# A nanobody at the surface of a prolyl isomerase

The starting design is a nanobody that rests mainly on its CDR3 loop against a peptidyl-prolyl cis-trans isomerase. All structures and outcomes here come from computational prediction, and real binding may differ.

Target: MADEQLPTGWEKRLSRSTGQHYYLNVYTKESQWDVPDKPAEPVSSSGPEQVQCSHLLVKHKDSRRPSSWREENITRTKDEALELVKSYREQIVQGKASFADLASKYSDCSSAKRGGDLGSFKRGAMQKPFEEASFALKVGELSEPVFTDSGVHIILRTV

Starting nanobody: QVQLQESGGGLVQAGGSLRLSCAASGGTISDYVMGWFRQAPGKEREFVAASSWDGGSTYYADSVRGRFTISRDNAKNTVYLEMNSLKPEDTAVYYCAAVLPDVYNGPREEYYDFWGQGTQVTVSS

Here is the predicted structure of the unmutated complex.
């Protein structure tokens, strides 16, 4: 086959104006002339340089450090942590509680004392799954549950 | 509760080098994000550098990038700040700080829960 196998998410296309082939990222619809050597990223590389987020973290017994200001020895399971995070997320979505109030009371992160506020950050500042989720959010958007070595988070992008 | 003690400050000529040490007790540095801050007379304390618990991610203030290096020696339970090409504007009390890392490795001093007493660095022109 003259076509080389492309990394996931790319399509080879023909430019009618130049007669040359180019490669389309099927998620973002951005294109490039060079043959891609990595899977297509599902978000634009031209996204925000910096974001500001808050988060609520629920730790579990398998967290990297299963203790917090709330509880010296955290014994809940990962599944129990996920269910707590889902419950908090639902309360926020339904308008029954604010993100800041729930984070202040229930987050296992020290940012709880600031309503979960982490301030502004660029890529490279956070654990990778947290970073990827944060930069995929629109301003005002609340993430689905996000897993890191620290536990289970929900993330609110504020700027 | 981790306790932090800085050392290695002193007087140095512009263009010179110093290495600051931050010895930790009552806690293991591999559990913490470790940071360095500094405060010049009459100014607010400012971020200098930070290291993730495993040393895999490091951050530097723009004013020190390329000149300062943060590093760890887990066996000695000690964090270092290697300062090269020192300038008179680097004159300050340097503080070691620590926080139990859930997400953040960066520059906001209000995220850090544990602080040393500071060590004076004076760079003469």
């Amino acid at each position: 086959m003259a076509d080389e196998q492309l990394p996931t998410g790319w399509e080879k296309r023909l430019s009618r104006s130049t007669g040359q082939h180019y490669y389309l990222n099927v998620y973002t619809k951005e294109s490039q002339w060079d043959v891609p050597d990595k899977p297509a990223e599902p978000v634009s590389s031209s996204g925000p340089e910096q974001v500001q987020c808050s988060h609520l973290l629920v730790k579990h017994k398998d967290s990297r450090r299963p203790s917090s200001w709330r509880e010296e020895n955290i014994t809940r399971t990962k599944d129990e942590a996920l269910e707590l995070v889902k419950s908090y997320r639902e309360q926020i979505v339904q308008g029954k509680a604010s993100f800041a109030d729930l984070a202040s009371k229930y987050s296992d992160c020290s940012s709880a004392k600031r309503g979960g506020d982490l301030g502004s950050f660029k890529r490279g500042a956070m654990q990778k799954p947290f970073e990827e989720a944060s930069f995929a959010l629109k301003v005002g958007e609340l993430s689905e549950p996000v897993f890191t070595d620290s536990g289970v988070h929900i993330i609110l992008r504020t700027v | 509760q981790v306790q932090l003690q800085e050392s290695g400050g002193g007087l140095v000529q512009a263009g010179g080098s110093l290495r600051l040490s931050c010895a930790a007790s009552g806690g293991t540095i591999s559990d913490y994000v470790m940071g360095w801050f500094r405060q010049a007379p009459g100014k607010e304390r400012e971020f200098v550098a930070a290291s993730s618990w495993d040393g895999g991610s490091t951050y530097y203030a723009d004013s020190v990038r390329g000149r300062f290096t943060i590093s760890r020696d887990n066996a000695k339970n000690t964090v270092y700040l290697e300062m090269n090409s020192l300038k008179p504007e680097d004159t300050a009390v340097y503080y070691c700080a620590a926080v139990l890392p859930d997400v953040y490795n960066g520059p906001r001093e209000e995220y850090y829960d544990f602080w040393g007493q500071g060590t004076q660095v004076t760079v003469s022109s």

Numbering runs sequentially along each chain, without an antibody scheme.

In CDR3, D102 forms a salt bridge with target K59, lies against target L57 and C109, and hydrogen bonds through its backbone to target S150. V103 occupies a largely nonpolar pocket lined by target H55, M126 and F130. Nanobody D31, W53, L100 and P101 gather around target R64 and R65, while nanobody Y59 meets target G124 and A125, and E110 and Y111 meet target R114.

Each candidate carries one or more swaps in the nanobody and is compared with the incumbent, the best design so far.

## CDR3 around the pocket

D102S with Y104W is predicted to destabilize the complex. The candidate cannot be placed on the target with confidence, so its new contacts are unknown. Serine lacks the charge that paired with target K59, and tryptophan adds bulk where tyrosine lay against target M126. Either could be responsible.

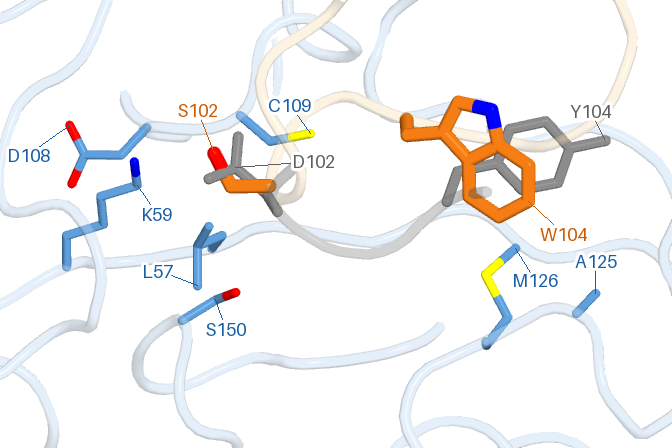
D102S and Y104W overlaid on the incumbent's pose near target K59, M126 and S150, with old side chains gray, new ones orange and target residues blue. The close-ups each come from a single predicted structure, whose polar contacts are dashed; the text goes by what most predictions agree on, which may be fewer bonds.

For R108L, the prediction is a less stable complex, with no reliable pose. The arginine only brushed target residues D117 to S120, so lost contacts explain little. Leucine may be too greasy for a position beside exposed backbone.

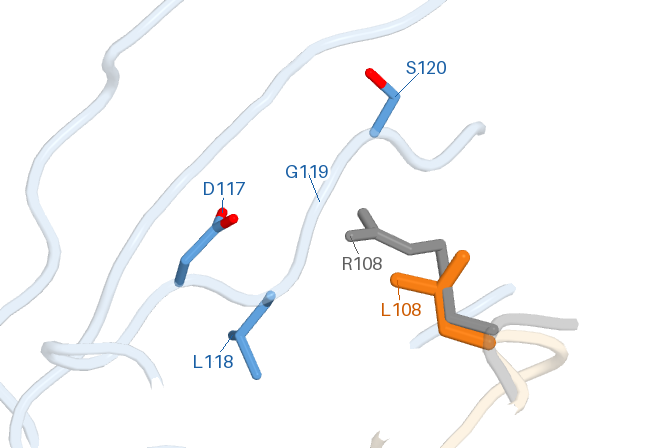
R108L overlaid on the incumbent's pose beside target D117 to S120.

Combining V103R and Y111A is expected to destabilize the complex, and the binding mode becomes uncertain. Arginine brings a long, charged chain to the pocket that held valine. Alanine removes a tyrosine that rested on target R114 and L118 and hydrogen bonded to the target backbone at D117 and L118. Both are plausible costs.

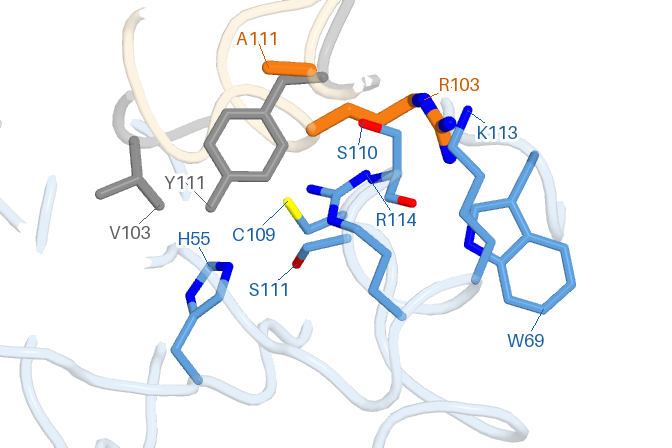
V103R and Y111A overlaid on the incumbent's pose near target H55, C109 and R114.

V103L with N105I leaves predicted stability about the same. Leucine keeps valine's pocket contacts and also reaches target L118. Where asparagine grazed target A125, isoleucine makes a backbone hydrogen bond to it and leans on target M126. Nanobody D102 adds packing against target K59, but nanobody Y59 lets go of target A125, and P101 of target R64. Gains and losses seem to cancel, and the starting design remains the incumbent.

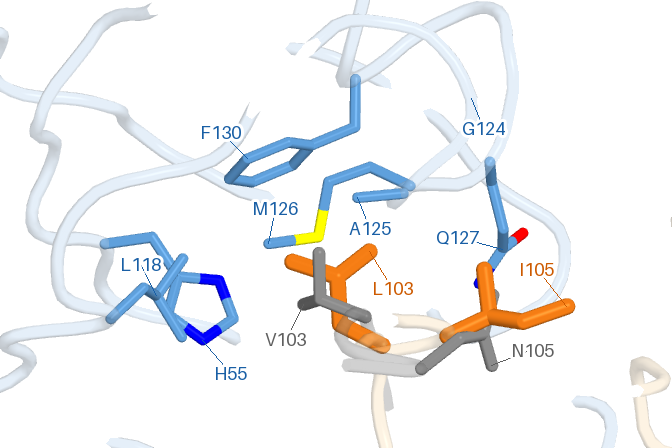
V103L and N105I among target H55, L118, A125, M126 and F130.

On its own, D102Q is predicted to destabilize the complex, leaving no dependable pose. Glutamine can hydrogen bond, but it is longer than aspartate and cannot form the salt bridge to target K59. Polarity alone appears insufficient here.

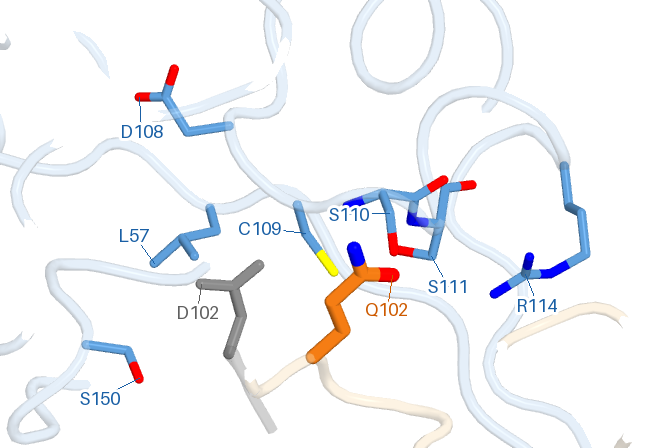
D102Q overlaid on the incumbent's pose near target L57, C109 and S150.

## CDR1 and the CDR3 tip

Y32E, in CDR1, lowers the predicted stability and leaves the nanobody's placement uncertain. The tyrosine had no persistent contact with the target, so the interface offers no direct explanation. Its ring may help support the nanobody's own loops.

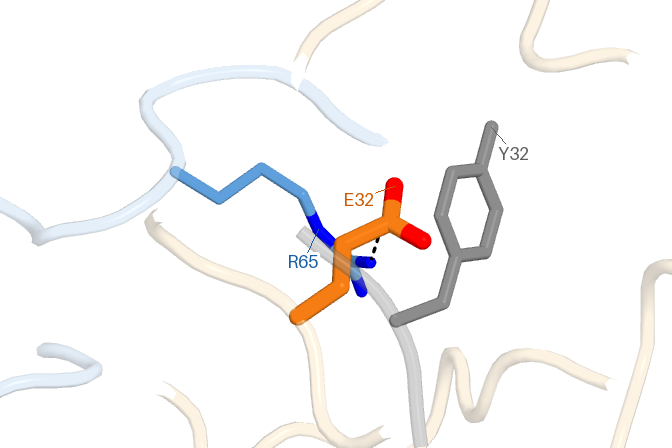
Y32E shown with target R65.

The pair D102L and N105I is predicted to destabilize the complex. No trustworthy pose emerges. N105I was tolerated alongside V103L, so suspicion falls on position 102, where leucine roughly resembles aspartate in shape but offers target K59 no countercharge.

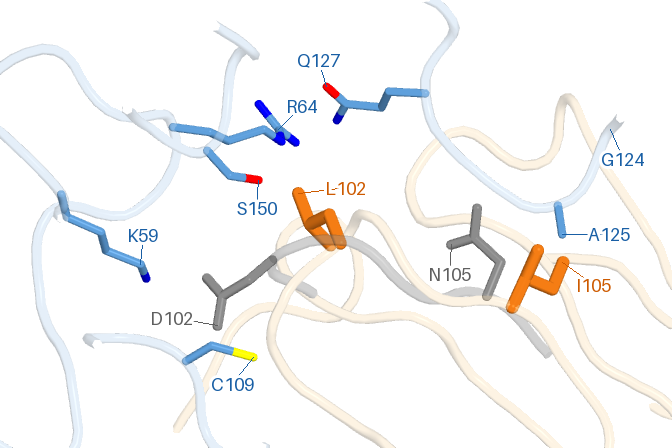
D102L and N105I near target K59, C109, A125 and Q127.

With D102R, the expected effect is destabilization, again without a settled pose. The swap replaces the salt bridge partner of target K59 with a larger residue of like charge. Repulsion and crowding are both likely.

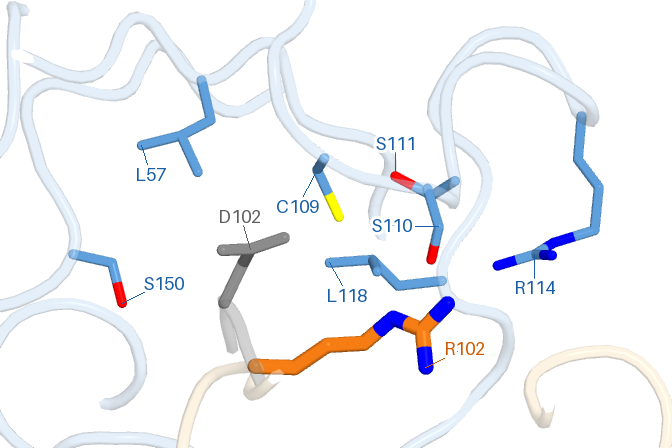
D102R overlaid on the incumbent's pose near target L57, C109 and R114.

D102H together with V103L is predicted to make the complex less stable, and the model finds no convincing placement. Leucine fitted the pocket earlier, which points toward the bulky, mostly neutral histidine. Every replacement at 102 has removed the negative charge, the simplest shared explanation for these outcomes.

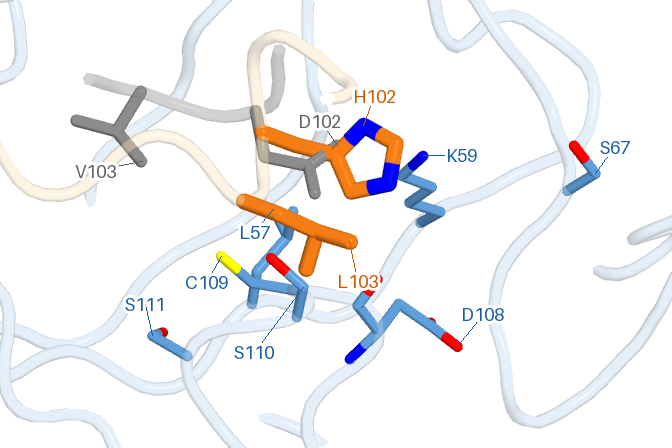
D102H and V103L overlaid on the incumbent's pose near target L57, K59 and C109.

P101D with Y104G is predicted to stabilize the complex greatly. Proline's packing against target R64 gives way to a hydrogen bond from the backbone of D101, while glycine keeps only a faint touch on target A125 and M126. Nanobody D102 gains a salt bridge to target R65, and V103 and N105 make backbone-to-backbone hydrogen bonds with target Q127 and A125, respectively. Nanobody Y59 loses its bond to target A125.

Removing a rigid proline and a large ring may let the loop settle closer, and added negative charge suits this basic patch. Neither swap can be credited alone. Both are carried forward in the new incumbent.

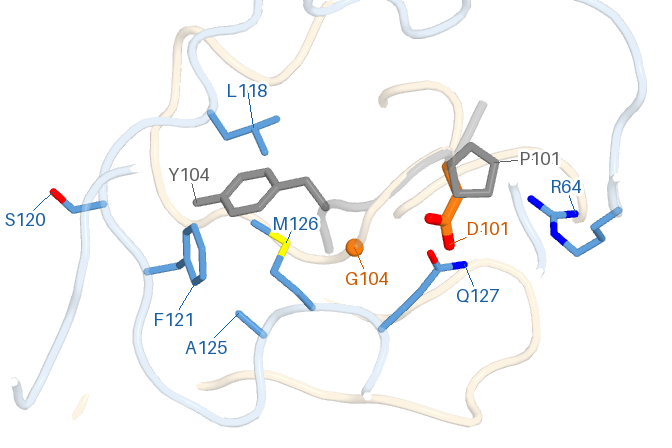
P101D and Y104G near target R64, A125, M126 and Q127.

## CDR2 beside the K122 loop

Y59F is expected to destabilize the complex. In the incumbent, the tyrosine hydrogen bonds to the backbone of target K122 and lies against K122 and A125. Phenylalanine still packs, now on target K122 and G124, but has no hydroxyl to make that bond, which probably accounts for the cost.

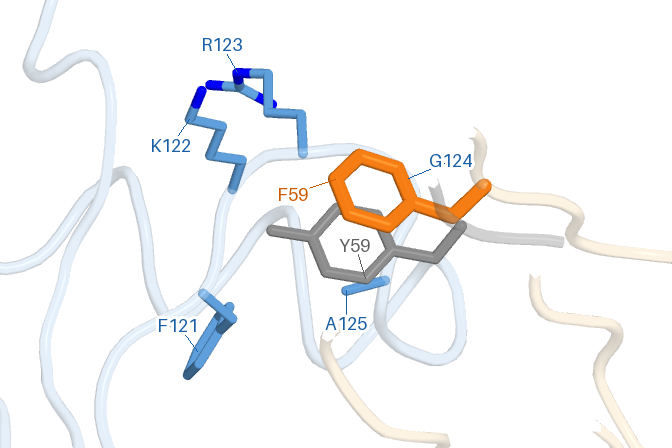
Y59F beside target F121 to A125.

A large predicted destabilization follows from Y59L with E110K. Neither new residue keeps a lasting contact, so the grip on target K122 and A125 goes, as does the backbone hydrogen bond from position 110 to target R114. Nanobody L100 also leaves target R65, and V103 and N105 lose their backbone bonds. Leucine lacks tyrosine's reach and lysine may be repelled by target R114, but their shares cannot be separated.

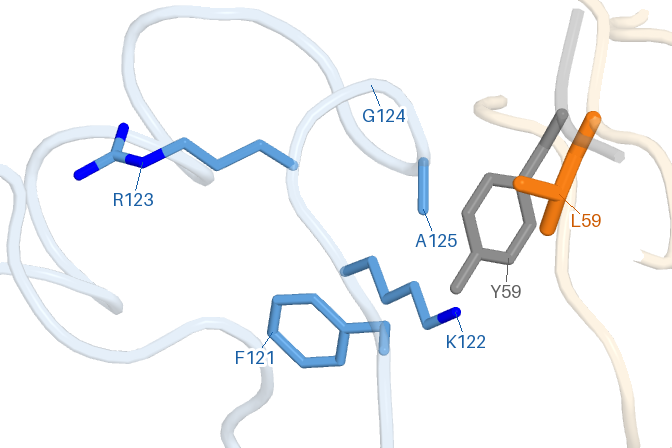
Y59L beside target F121 to A125.

## The flanks of CDR3

The single swap Y111H is predicted to stabilize the complex. In the incumbent, tyrosine only packs against target R114 and L118. Histidine keeps those contacts, extends to target G119, and hydrogen bonds to the target backbone at D117, L118 and G119. Its smaller ring, with polar nitrogens, seems better matched to this exposed backbone. This candidate becomes the incumbent.

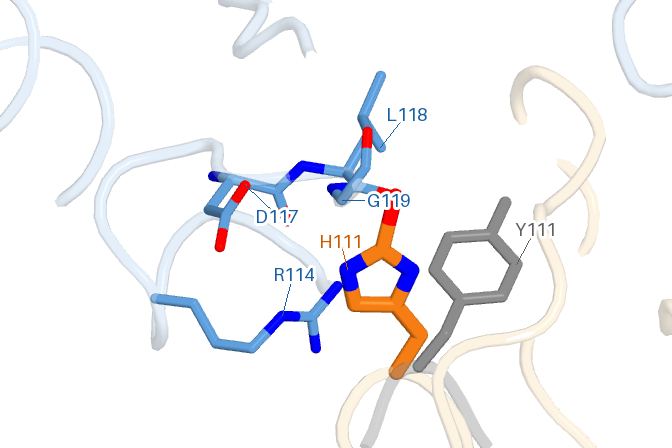
Y111H with target R114, D117, L118 and G119.

Pairing P107V with R108H reduces predicted stability. H108 retains arginine's contact with target G119 and adds a hydrogen bond to the backbone of target S120. However, valine loses proline's light touch on S120, and nanobody D102 slips off target L57. The proline may help hold the loop's shape, though this pair does not isolate it.

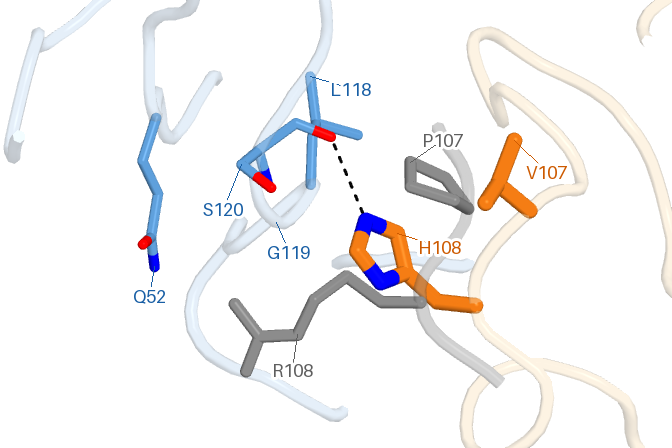
P107V and R108H near target L118, G119 and S120.

R108H with E110G is predicted to stabilize the complex. H108 stays against target G119, and G110 makes a backbone hydrogen bond to target R114, which glutamate only skimmed in the incumbent. Nanobody D113 gains a salt bridge to target R114 and a hydrogen bond to target S110. In exchange, H111 stops packing on target R114 and L118, and Y59 on target K122.

Glycine may give the loop room to bring D113 into play. Since R108H appears in both this pair and the preceding one, its effect remains unclear. Both swaps join the incumbent.

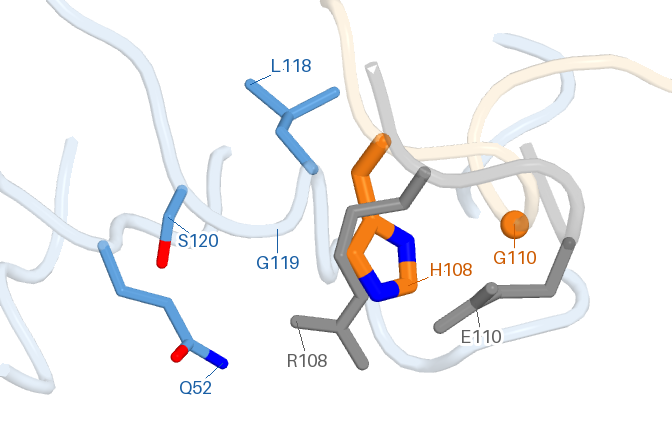
R108H and E110G near target L118, G119 and S120.

V99L is predicted to destabilize the complex severely. Both valine and leucine only graze target S110, but the surrounding contacts shift. Nanobody L100 gains a backbone bond to target S110, and D102 picks up contacts with target K59 and R64. Meanwhile D101 loses its backbone bond to target R64, P107 leaves target F121, and Y59 leaves target G124. The larger side chain may displace the loop from its base, although the contacts do not explain the size of the loss.

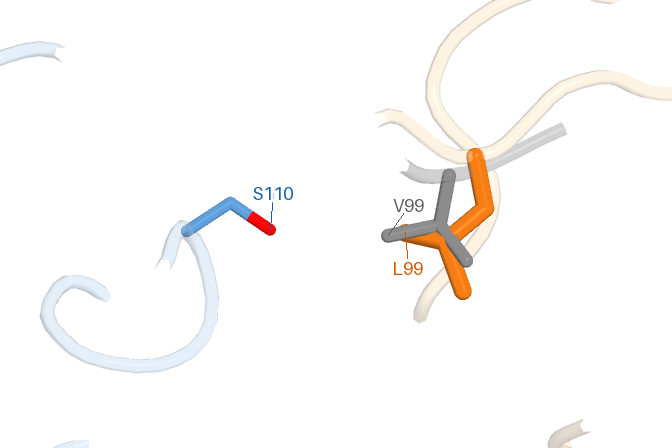
V99L beside target S110.

## The assembled interface

The best design carries P101D, Y104G, R108H, E110G and Y111H. It is predicted to form a far more stable complex than the starting design, with a confidently modelled interface.

Final nanobody: QVQLQESGGGLVQAGGSLRLSCAASGGTISDYVMGWFRQAPGKEREFVAASSWDGGSTYYADSVRGRFTISRDNAKNTVYLEMNSLKPEDTAVYYCAAVLDDVGNGPHEGHYDFWGQGTQVTVSS

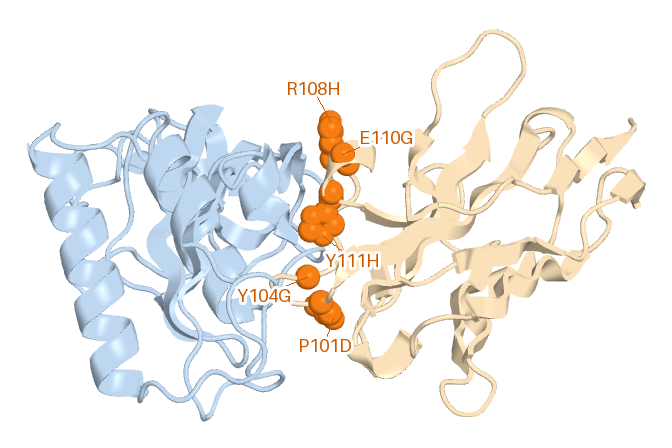
The whole final complex, with the target pale blue, the nanobody pale orange and side chains that differ from the start as orange spheres.

## What this target wants from a binder

The predictions favor acidic side chains facing the target's basic residues. Nanobody D102 is central, pairing with target K59 and R65. D113 pairs with target K113 and R114, and framework D62 with target K122. Next to D102, position 103 suits a modest aliphatic residue in the pocket of target H55, L118, M126 and F130.

They also favor a CDR3 whose backbone can hydrogen bond to target R64, R114, A125 and Q127. Aspartate at 101 with glycine at 104, and histidine at 108 with glycine at 110, are each supported as pairs. Tyrosine is preferred at 59, and histidine improves on tyrosine at 111, though its contacts there are not prominent in the final model.

The predictions argue against replacing D102 and against Y32E, Y59F, V99L and R108L. With less certainty, since these changes came in pairs, they discourage positive charge at 103 or 110 and the loss of P107. Positions with little direct contact deserve care, because changing them can still unsettle the modelled interface.